Designing a nanobody against a glutaredoxin domain-containing protein

The surface covered by this nanobody is a mostly helical patch on a glutaredoxin domain-containing protein, with a few loop residues alongside. It offers a mixture of charged, polar and hydrophobic side chains.

The target sequence is: MNFTVYSKDGCPYCDRIKQVLTLAKLQHVVYDLNTDFNRQEFYEEFGNGATFPQVTCNGKKLGGCTDTVHYLREHNFV

The starting nanobody is: QVQLQESGGGLVQPGGSLRLSCAASGRNFSGYDWSWFRQAPGKEREFVATAMVVLDATFYADSVQGRFTVSRDNAKNTVYLQMNSLKPEDTAVYYCAIEDTSSGRDEPDYWGQGTQVTVSS

Folding the sequences together gives this model.
Amino acid sequence: MNFTVYSKDGCPYCDRIKQVLTLAKLQHVVYDLNTDFNRQEFYEEFGNGATFPQVTCNGKKLGGCTDTVHYLREHNFV
Amino acid sequence: QVQLQESGGGLVQPGGSLRLSCAASGRNFSGYDWSWFRQAPGKEREFVATAMVVLDATFYADSVQGRFTVSRDNAKNTVYLQMNSLKPEDTAVYYCAIEDTSSGRDEPDYWGQGTQVTVSS
Repeated sequence: MNFTVYSKDGCPYCDRIKQVLTLAKLQHVVYDLNTDFNRQEFYEEFGNGATFPQVTCNGKKLGGCTDTVHYLREHNFV
Repeated sequence: QVQLQESGGGLVQPGGSLRLSCAASGRNFSGYDWSWFRQAPGKEREFVATAMVVLDATFYADSVQGRFTVSRDNAKNTVYLQMNSLKPEDTAVYYCAIEDTSSGRDEPDYWGQGTQVTVSS
């Protein structure tokens, strides 16, 4: 299971989901806005109006922090 | 009707401590995440702390890490914020908020009325 977190600085929900994945001992990588991607690339990937964070698992889009926590609970990862 | 009521705010000297409480009524929120936000004059509202149900995890803004402690008492349907080593920059209206983890939105669903915290000599 490989999670990817698309994150930006100053984003409490981004920091929250990163910590949840770490505490749950789930493998993840973090891509940071303006280091690993820009806003245009973000909107092309996740849709105009998308917010941070965005999380994928093995390429499947899960949504933001709230959606990802819900997914983890439903599938008994937490 | 859901109501969130903060209390415990006031005037305190730098280096002092305060304990904020937020009691919820109208519904049991033991299965929900509780958060604290604050808004200083002329600034945008900012995140302070969260007490999560999942993993019993707590999370803090960098500006308060190590000084503030969030906790919850599910039997009293209440969340607390213990604020130590207070600084003038902690002056703000503090709001409690409740987040429904099944809502699909990264934002609080319920907000309190706020309580003023003033840190000044």

Residues are numbered sequentially along each chain, without an antibody numbering scheme. All structures and binding outcomes here are computer predictions, and none is measured. Each design is made from, and compared with, the best so far, called the reference.

At the start, the nanobody's framework residue F47 rests on target P12. Its CDR2 loop covers target R16, Q19 and a hydrophobic patch of V20, L23, A24, V69 and V78. Its CDR3 loop meets target Y13, R16 and the stretch from G64 to T66. All replacements are in the nanobody.

Q: What follows from D to I at position 106, in CDR3?

A: Predicted affinity is much lower. D106 lies against target Y13, G64 and C65, and hydrogen bonds to the backbone of C65 and T66 and to the T66 side chain. A carboxylate suits such a site at the start of a helix, where backbone NH groups are typically exposed. Isoleucine cannot accept hydrogen bonds, which probably explains why no reliable binding arrangement emerges.

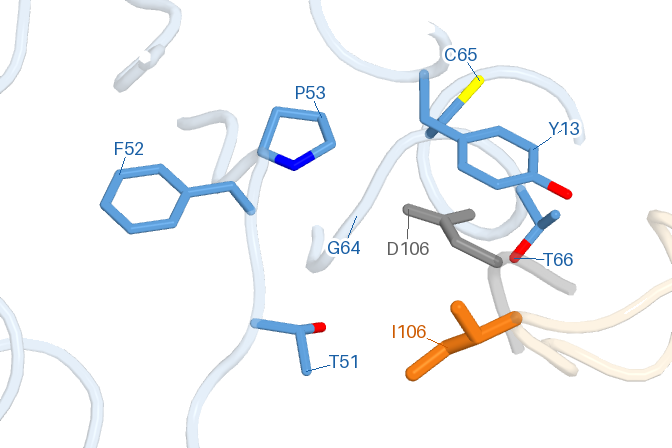
D to I at position 106, with the old side chain in gray, the new one in orange, and target residues including Y13, C65 and T66 in blue. The close-ups each come from a single predicted structure, whose polar contacts are dashed; some don't hold up in repeat predictions, and the text doesn't count them.

Q: What about F to Y at position 59, in CDR2, with D to E at position 106?

A: The pair is strongly disfavored by the calculation. F59 originally leans on target Q19, but the new design cannot be placed with confidence. Glutamate keeps the charge at 106, yet may be too long to meet target C65 and T66 as aspartate does. The tyrosine's share cannot be separated.

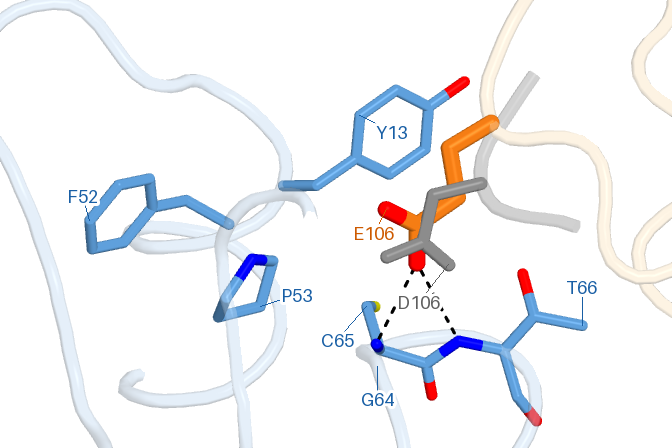
D to E at position 106, with target Y13, G64, C65 and T66.

Q: How does F to L at position 59 fare?

A: It is predicted to be neutral, and the reference stays. Leucine sits against target D15 and R16, where phenylalanine meets Q19. Nanobody D33 gains a salt bridge to target R16 and nanobody V54 reaches target V20, while D106 loses touch with target G64. These shifts may roughly cancel.

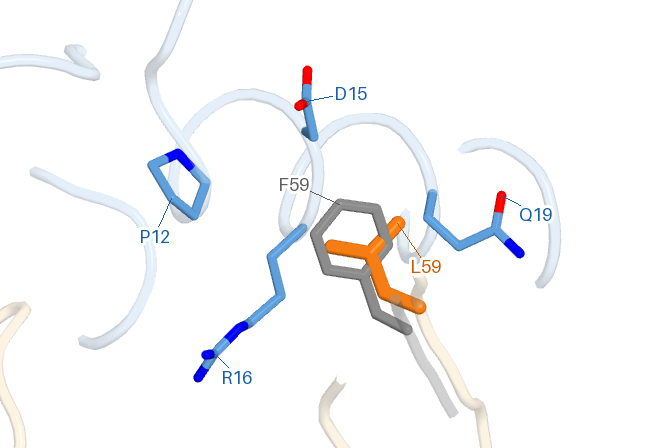
F to L at position 59, with target P12, D15, R16 and Q19.

Q: What happens with A to S at position 57, in CDR2, and E to R at position 107, in CDR3?

A: Together they are expected to enhance affinity, and both enter the reference. Their own contacts do not explain why: residue 57 still grazes target L23, and the backbone of 107 still hydrogen bonds to target Y13. Elsewhere, nanobody V54 gains contact with target V20, and the backbone of nanobody T58 bonds to target Q19. CDR2 may settle more closely, though neither replacement can take sole credit.

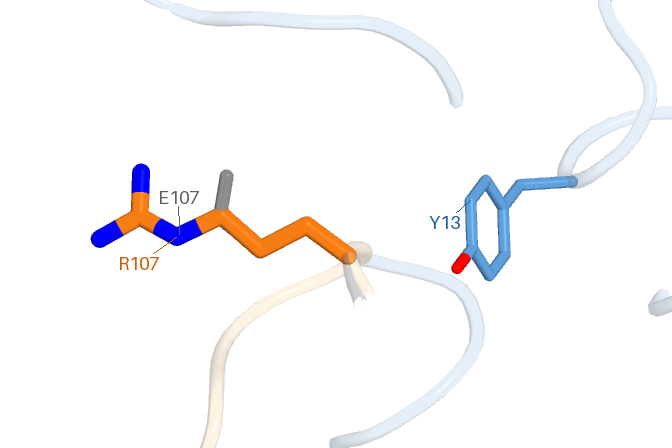
E to R at position 107, with target Y13.

Q: What is the effect of S to R at position 35, in CDR1?

A: It is predicted to be strongly deleterious. The small serine only brushes target R16, and with arginine no dependable complex is found. A long, positive side chain here probably crowds the interface and repels R16.

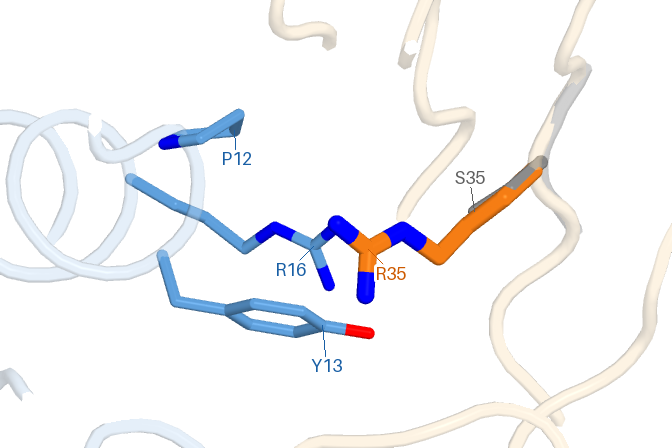
S to R at position 35, laid onto the earlier design's pose, with target P12, Y13 and R16.

Q: And T to P at position 101, in CDR3?

A: Predicted affinity is higher, so P101 is carried forward. Both residues make only glancing contact with target T66, H70 and R73, which leaves the gain unexplained by contacts. Proline restricts the backbone and may help hold the loop in its bound shape.

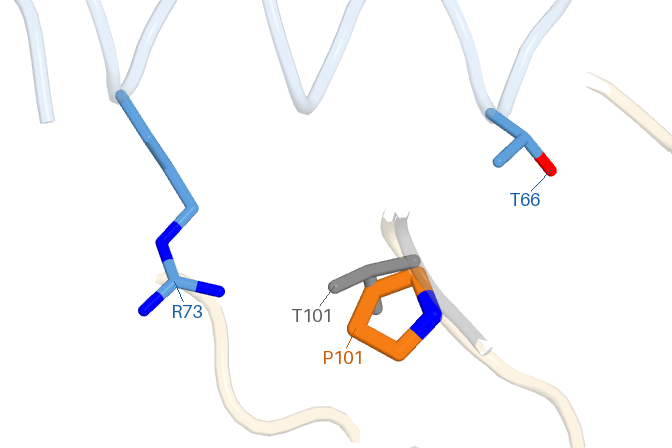
T to P at position 101, with target T66 and R73.

Q: What does V to I at position 53, in CDR2, do?

A: Predicted affinity is essentially unchanged, and the reference keeps valine. Either side chain just skims target R73, so the extra carbon seems to find little to pack against.

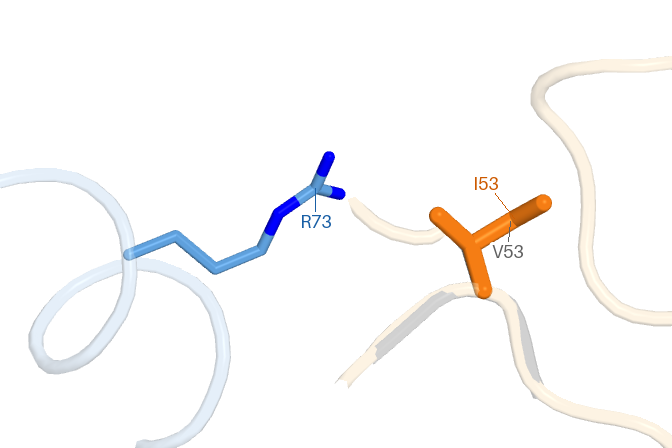
V to I at position 53, with target R73.

Q: How does F to Y at position 59 fare alongside R to L at position 105, in CDR3?

A: This design is expected to reduce affinity. In the current reference, F59 lies against target D15, R16 and Q19. Tyrosine keeps D15 and Q19 and adds a hydrogen bond to D15, but leaves R16. Residue 105 loses its charge while keeping its backbone bond to target T66. Either replacement could be responsible, and an added hydrogen bond evidently guarantees no net gain.

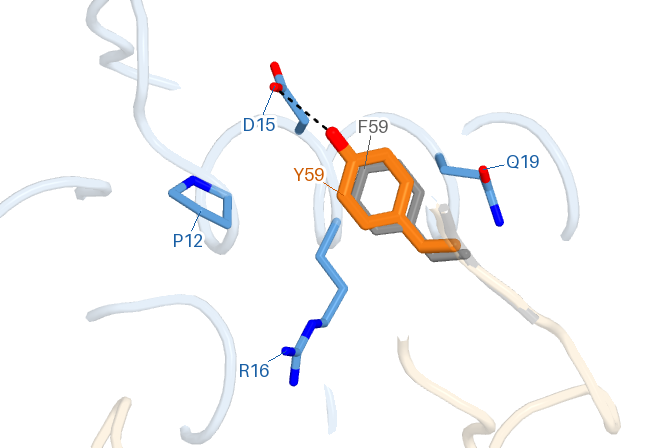
F to Y at position 59, with target P12, D15, R16 and Q19.

Q: What comes of E to D at position 99, in CDR3?

A: Predicted affinity is lower. E99 packs against and hydrogen bonds to target Y13, and forms a salt bridge with target R16. Aspartate keeps all of these, so no missing contact accounts for the result. The shorter side chain may reach the same partners with poorer geometry.

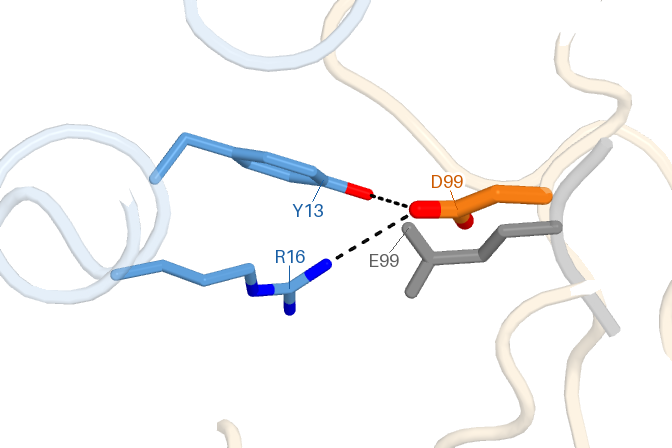
E to D at position 99, with target Y13 and R16.

Q: What if CDR3 takes both S to R at position 103 and R to Y at position 107?

A: The calculation strongly disfavors the combination. S103 lightly touches target T66, whereas arginine finds no lasting partner on the target. Tyrosine at 107 preserves the backbone bond to target Y13. These small differences do not explain so large a drop, or show which replacement drives it.

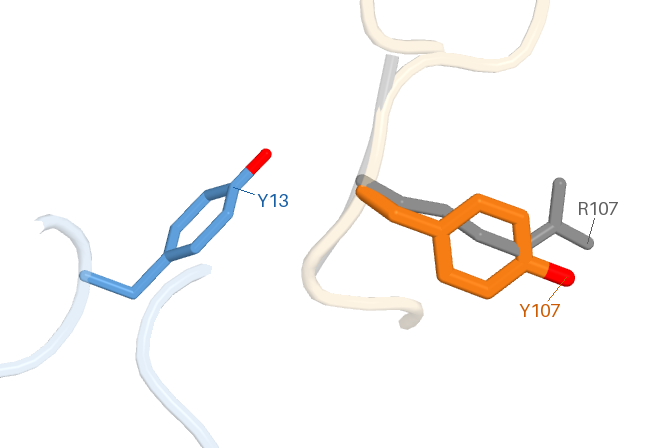
R to Y at position 107, with target Y13.

Q: What results from E to L at position 99 with D to G at position 106?

A: They are expected to reduce affinity sharply, and the complex can no longer be modelled reliably. Leucine cannot reproduce the polar bonds of E99 to target Y13 and R16, and glycine has no side chain to offer target C65 and T66. Losing these acidic anchors is the likely cause, though their separate costs are unknown.

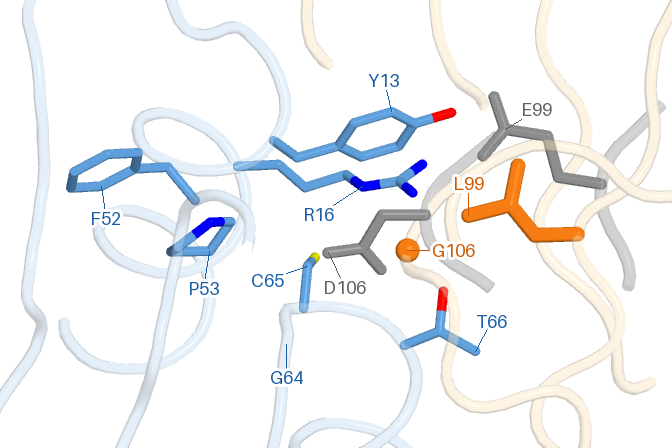
E to L at position 99 and D to G at position 106, with target Y13, R16, C65 and T66.

Q: What about V to Q at position 54 and L to V at position 55, both in CDR2?

A: Predicted affinity is far lower. V54 nestles against target V20, V69, R73 and V78, while glutamine makes only a backbone hydrogen bond to R73. L55 covers target L23, A24 and V78, while the shorter valine scarcely reaches V20, L23 and V69. Neighboring contacts rearrange, and nanobody T50 and T58 lose their hydrogen bonds to target R16 and Q19, respectively. Together the replacements appear to loosen the loop from the hydrophobic patch.

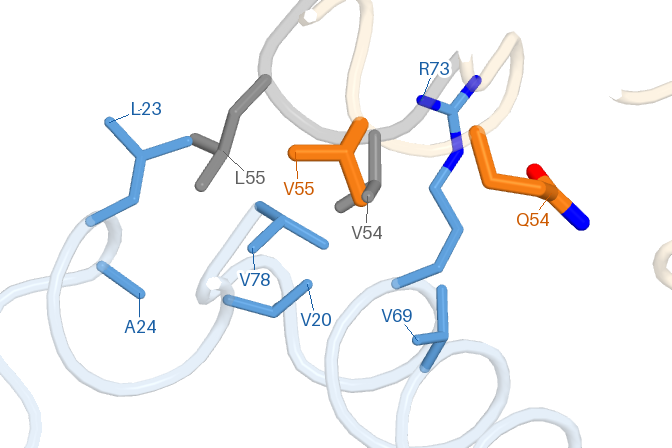
V to Q at position 54 and L to V at position 55, with target V20, L23, A24, V69, R73 and V78.

Q: How does S to R at position 103 behave on its own?

A: It is predicted to be deleterious. Again the faint contact of serine with target T66 gives way to no stable contact, which hardly explains the loss by itself. The drop is smaller than when tyrosine at 107 accompanies it, suggesting that the tyrosine adds a cost in that pair.

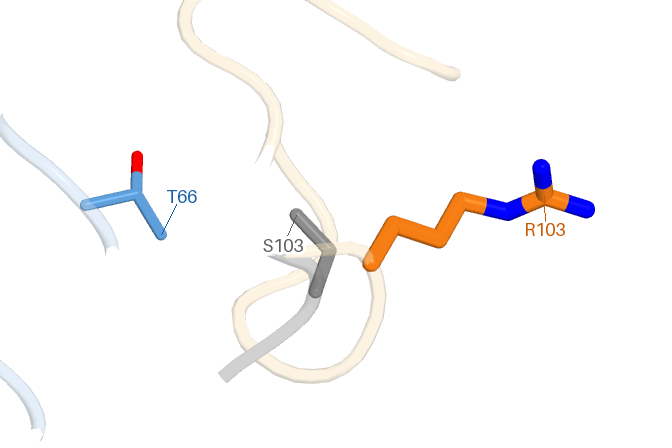
S to R at position 103, with target T66.

Q: What is the effect of L to F at position 55?

A: The replacement is disfavored by the calculation. Phenylalanine covers target L23, A24 and V78 just as leucine does. However, nanobody V54 loses target V69, and nanobody F59 loses target R16 and Q19. The larger ring may fit only by displacing its neighbors.

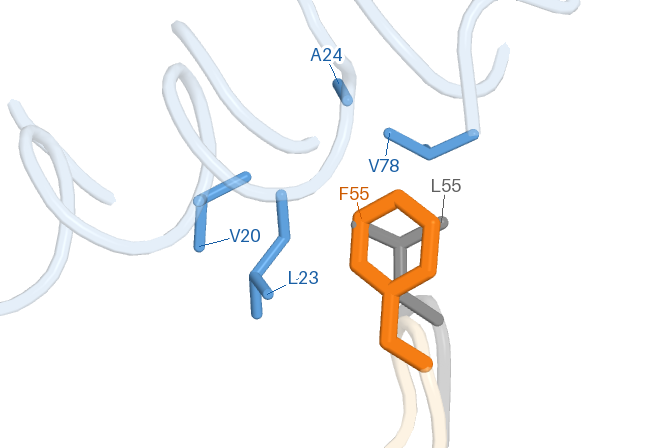
L to F at position 55, with target V20, L23, A24 and V78.

Q: What does F to Q at position 59 bring?

A: It is predicted to be beneficial, and Q59 joins the reference. Phenylalanine offers only packing against target D15, R16 and Q19. Glutamine still lies along R16, and also hydrogen bonds to it and to the backbone of target P12. An amide can both donate and accept hydrogen bonds, which seems to suit this polar spot enough to outweigh the lost contact between nanobody M52 and target V20.

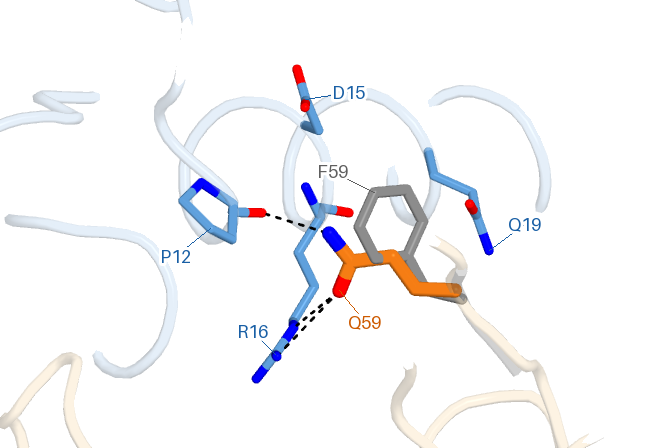
F to Q at position 59, with target P12, D15, R16 and Q19.

Q: And M to K at position 52, in CDR2?

A: This is expected to reduce affinity greatly. Methionine rests against target R16, and the lysine design yields no trustworthy placement. Although similar in length, lysine probably brings a positive charge too close to that arginine and to the hydrophobic patch.

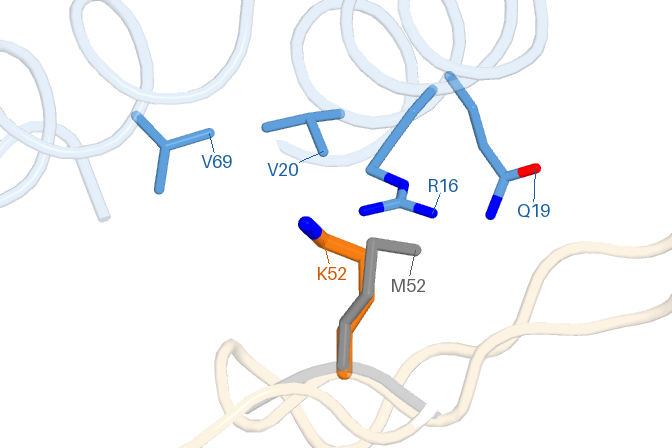
M to K at position 52, laid onto the earlier design's pose, with target R16, Q19, V20 and V69.

Q: What happens with D to W at position 106?

A: The change is predicted to be highly deleterious, and the binding arrangement becomes uncertain. Tryptophan cannot accept the hydrogen bonds that aspartate makes with target C65 and T66, and it is probably too bulky for the space beside them.

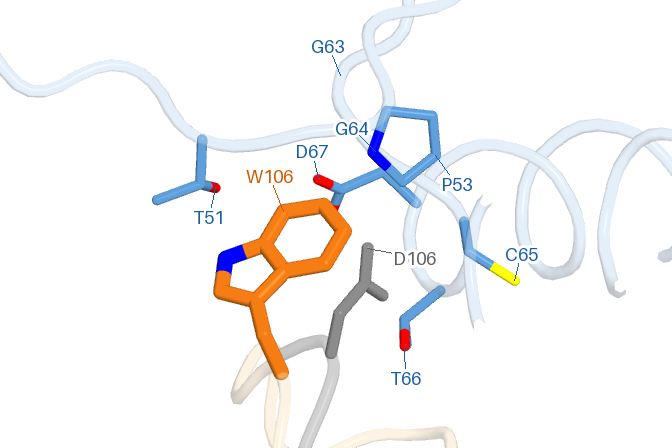
D to W at position 106, with target P53, G64, C65, T66 and D67.

Q: How does Q to I at position 59 compare?

A: Predicted affinity is much lower. Isoleucine packs against target R16 and Q19 but gives up the hydrogen bonds to P12 and R16, and nanobody T58 loses its backbone bond to Q19. Nanobody M52 regains target V20, while V54 trades target V20 for R73. The new packing apparently cannot make up for the lost polar bonds.

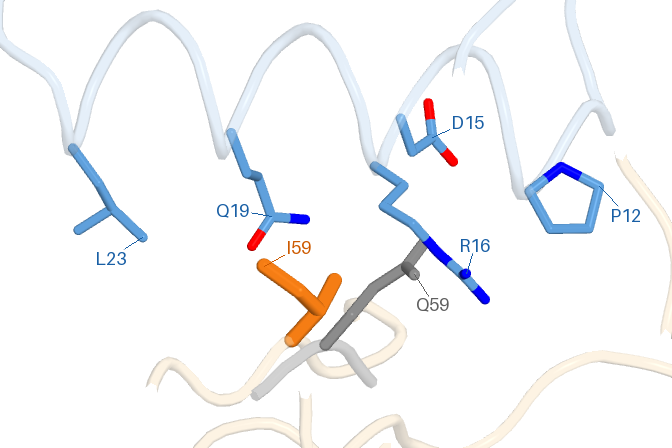
Q to I at position 59, with target P12, D15, R16, Q19 and L23.

Q: What follows from P to F at position 101 with D to N at position 106?

A: This design is strongly disfavored by the calculation. Phenylalanine presses on target R73, which proline only grazes. Asparagine keeps contact with target Y13 and the bond to the C65 backbone, but loses the bonds to T66 and the packing against G64 and C65. Nanobody V54 also loses target V69. The thinner network at 106 is a plausible cause, although removing the proline may contribute.

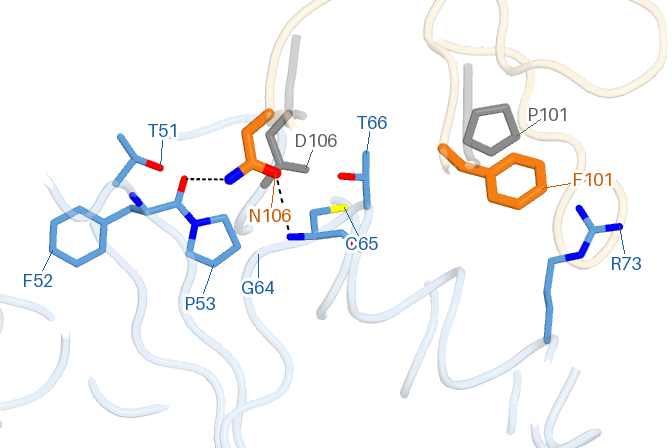
P to F at position 101 and D to N at position 106, with target G64, C65, T66 and R73.

The best design overall carries A to S at position 57, F to Q at position 59, T to P at position 101 and E to R at position 107. Its predicted affinity is much higher than that of the start, and its interface is modelled with confidence.

Its sequence is: QVQLQESGGGLVQPGGSLRLSCAASGRNFSGYDWSWFRQAPGKEREFVATAMVVLDSTQYADSVQGRFTVSRDNAKNTVYLQMNSLKPEDTAVYYCAIEDPSSGRDRPDYWGQGTQVTVSS

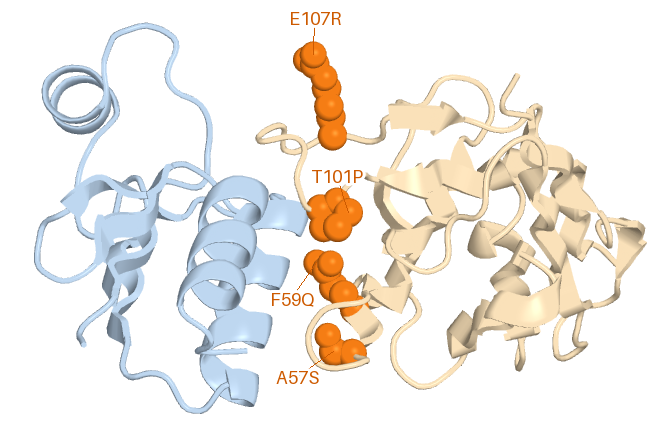
The whole final complex, with the target in pale blue, the nanobody in pale orange and the side chains that differ from the start as orange spheres.

Against this target, the predictions favor acidic anchors in CDR3. Aspartate at 106 engages target C65 and T66, and every design that replaces it is strongly disfavored. Glutamate at 99 spans target Y13 and R16 and is preferred to the shorter aspartate. Proline is favored at 101, perhaps for loop shape. Nanobody R105 and R107 bond through their backbones, so the need for arginine there is less certain, and R107 is favored only as tested, together with S57.

In CDR2, the predictions favor valine at 54 and leucine at 55 over the target's hydrophobic patch. Around target R16 they favor uncharged partners from this loop: methionine at 52 and a hydrogen-bonding glutamine at 59, alongside the unchanged T50. They argue against positive charges near R16 at nanobody positions 35 and 52, arginine at 103, an aromatic ring at 55, isoleucine at 59, and a polar residue at 54 combined with a shorter one at 55.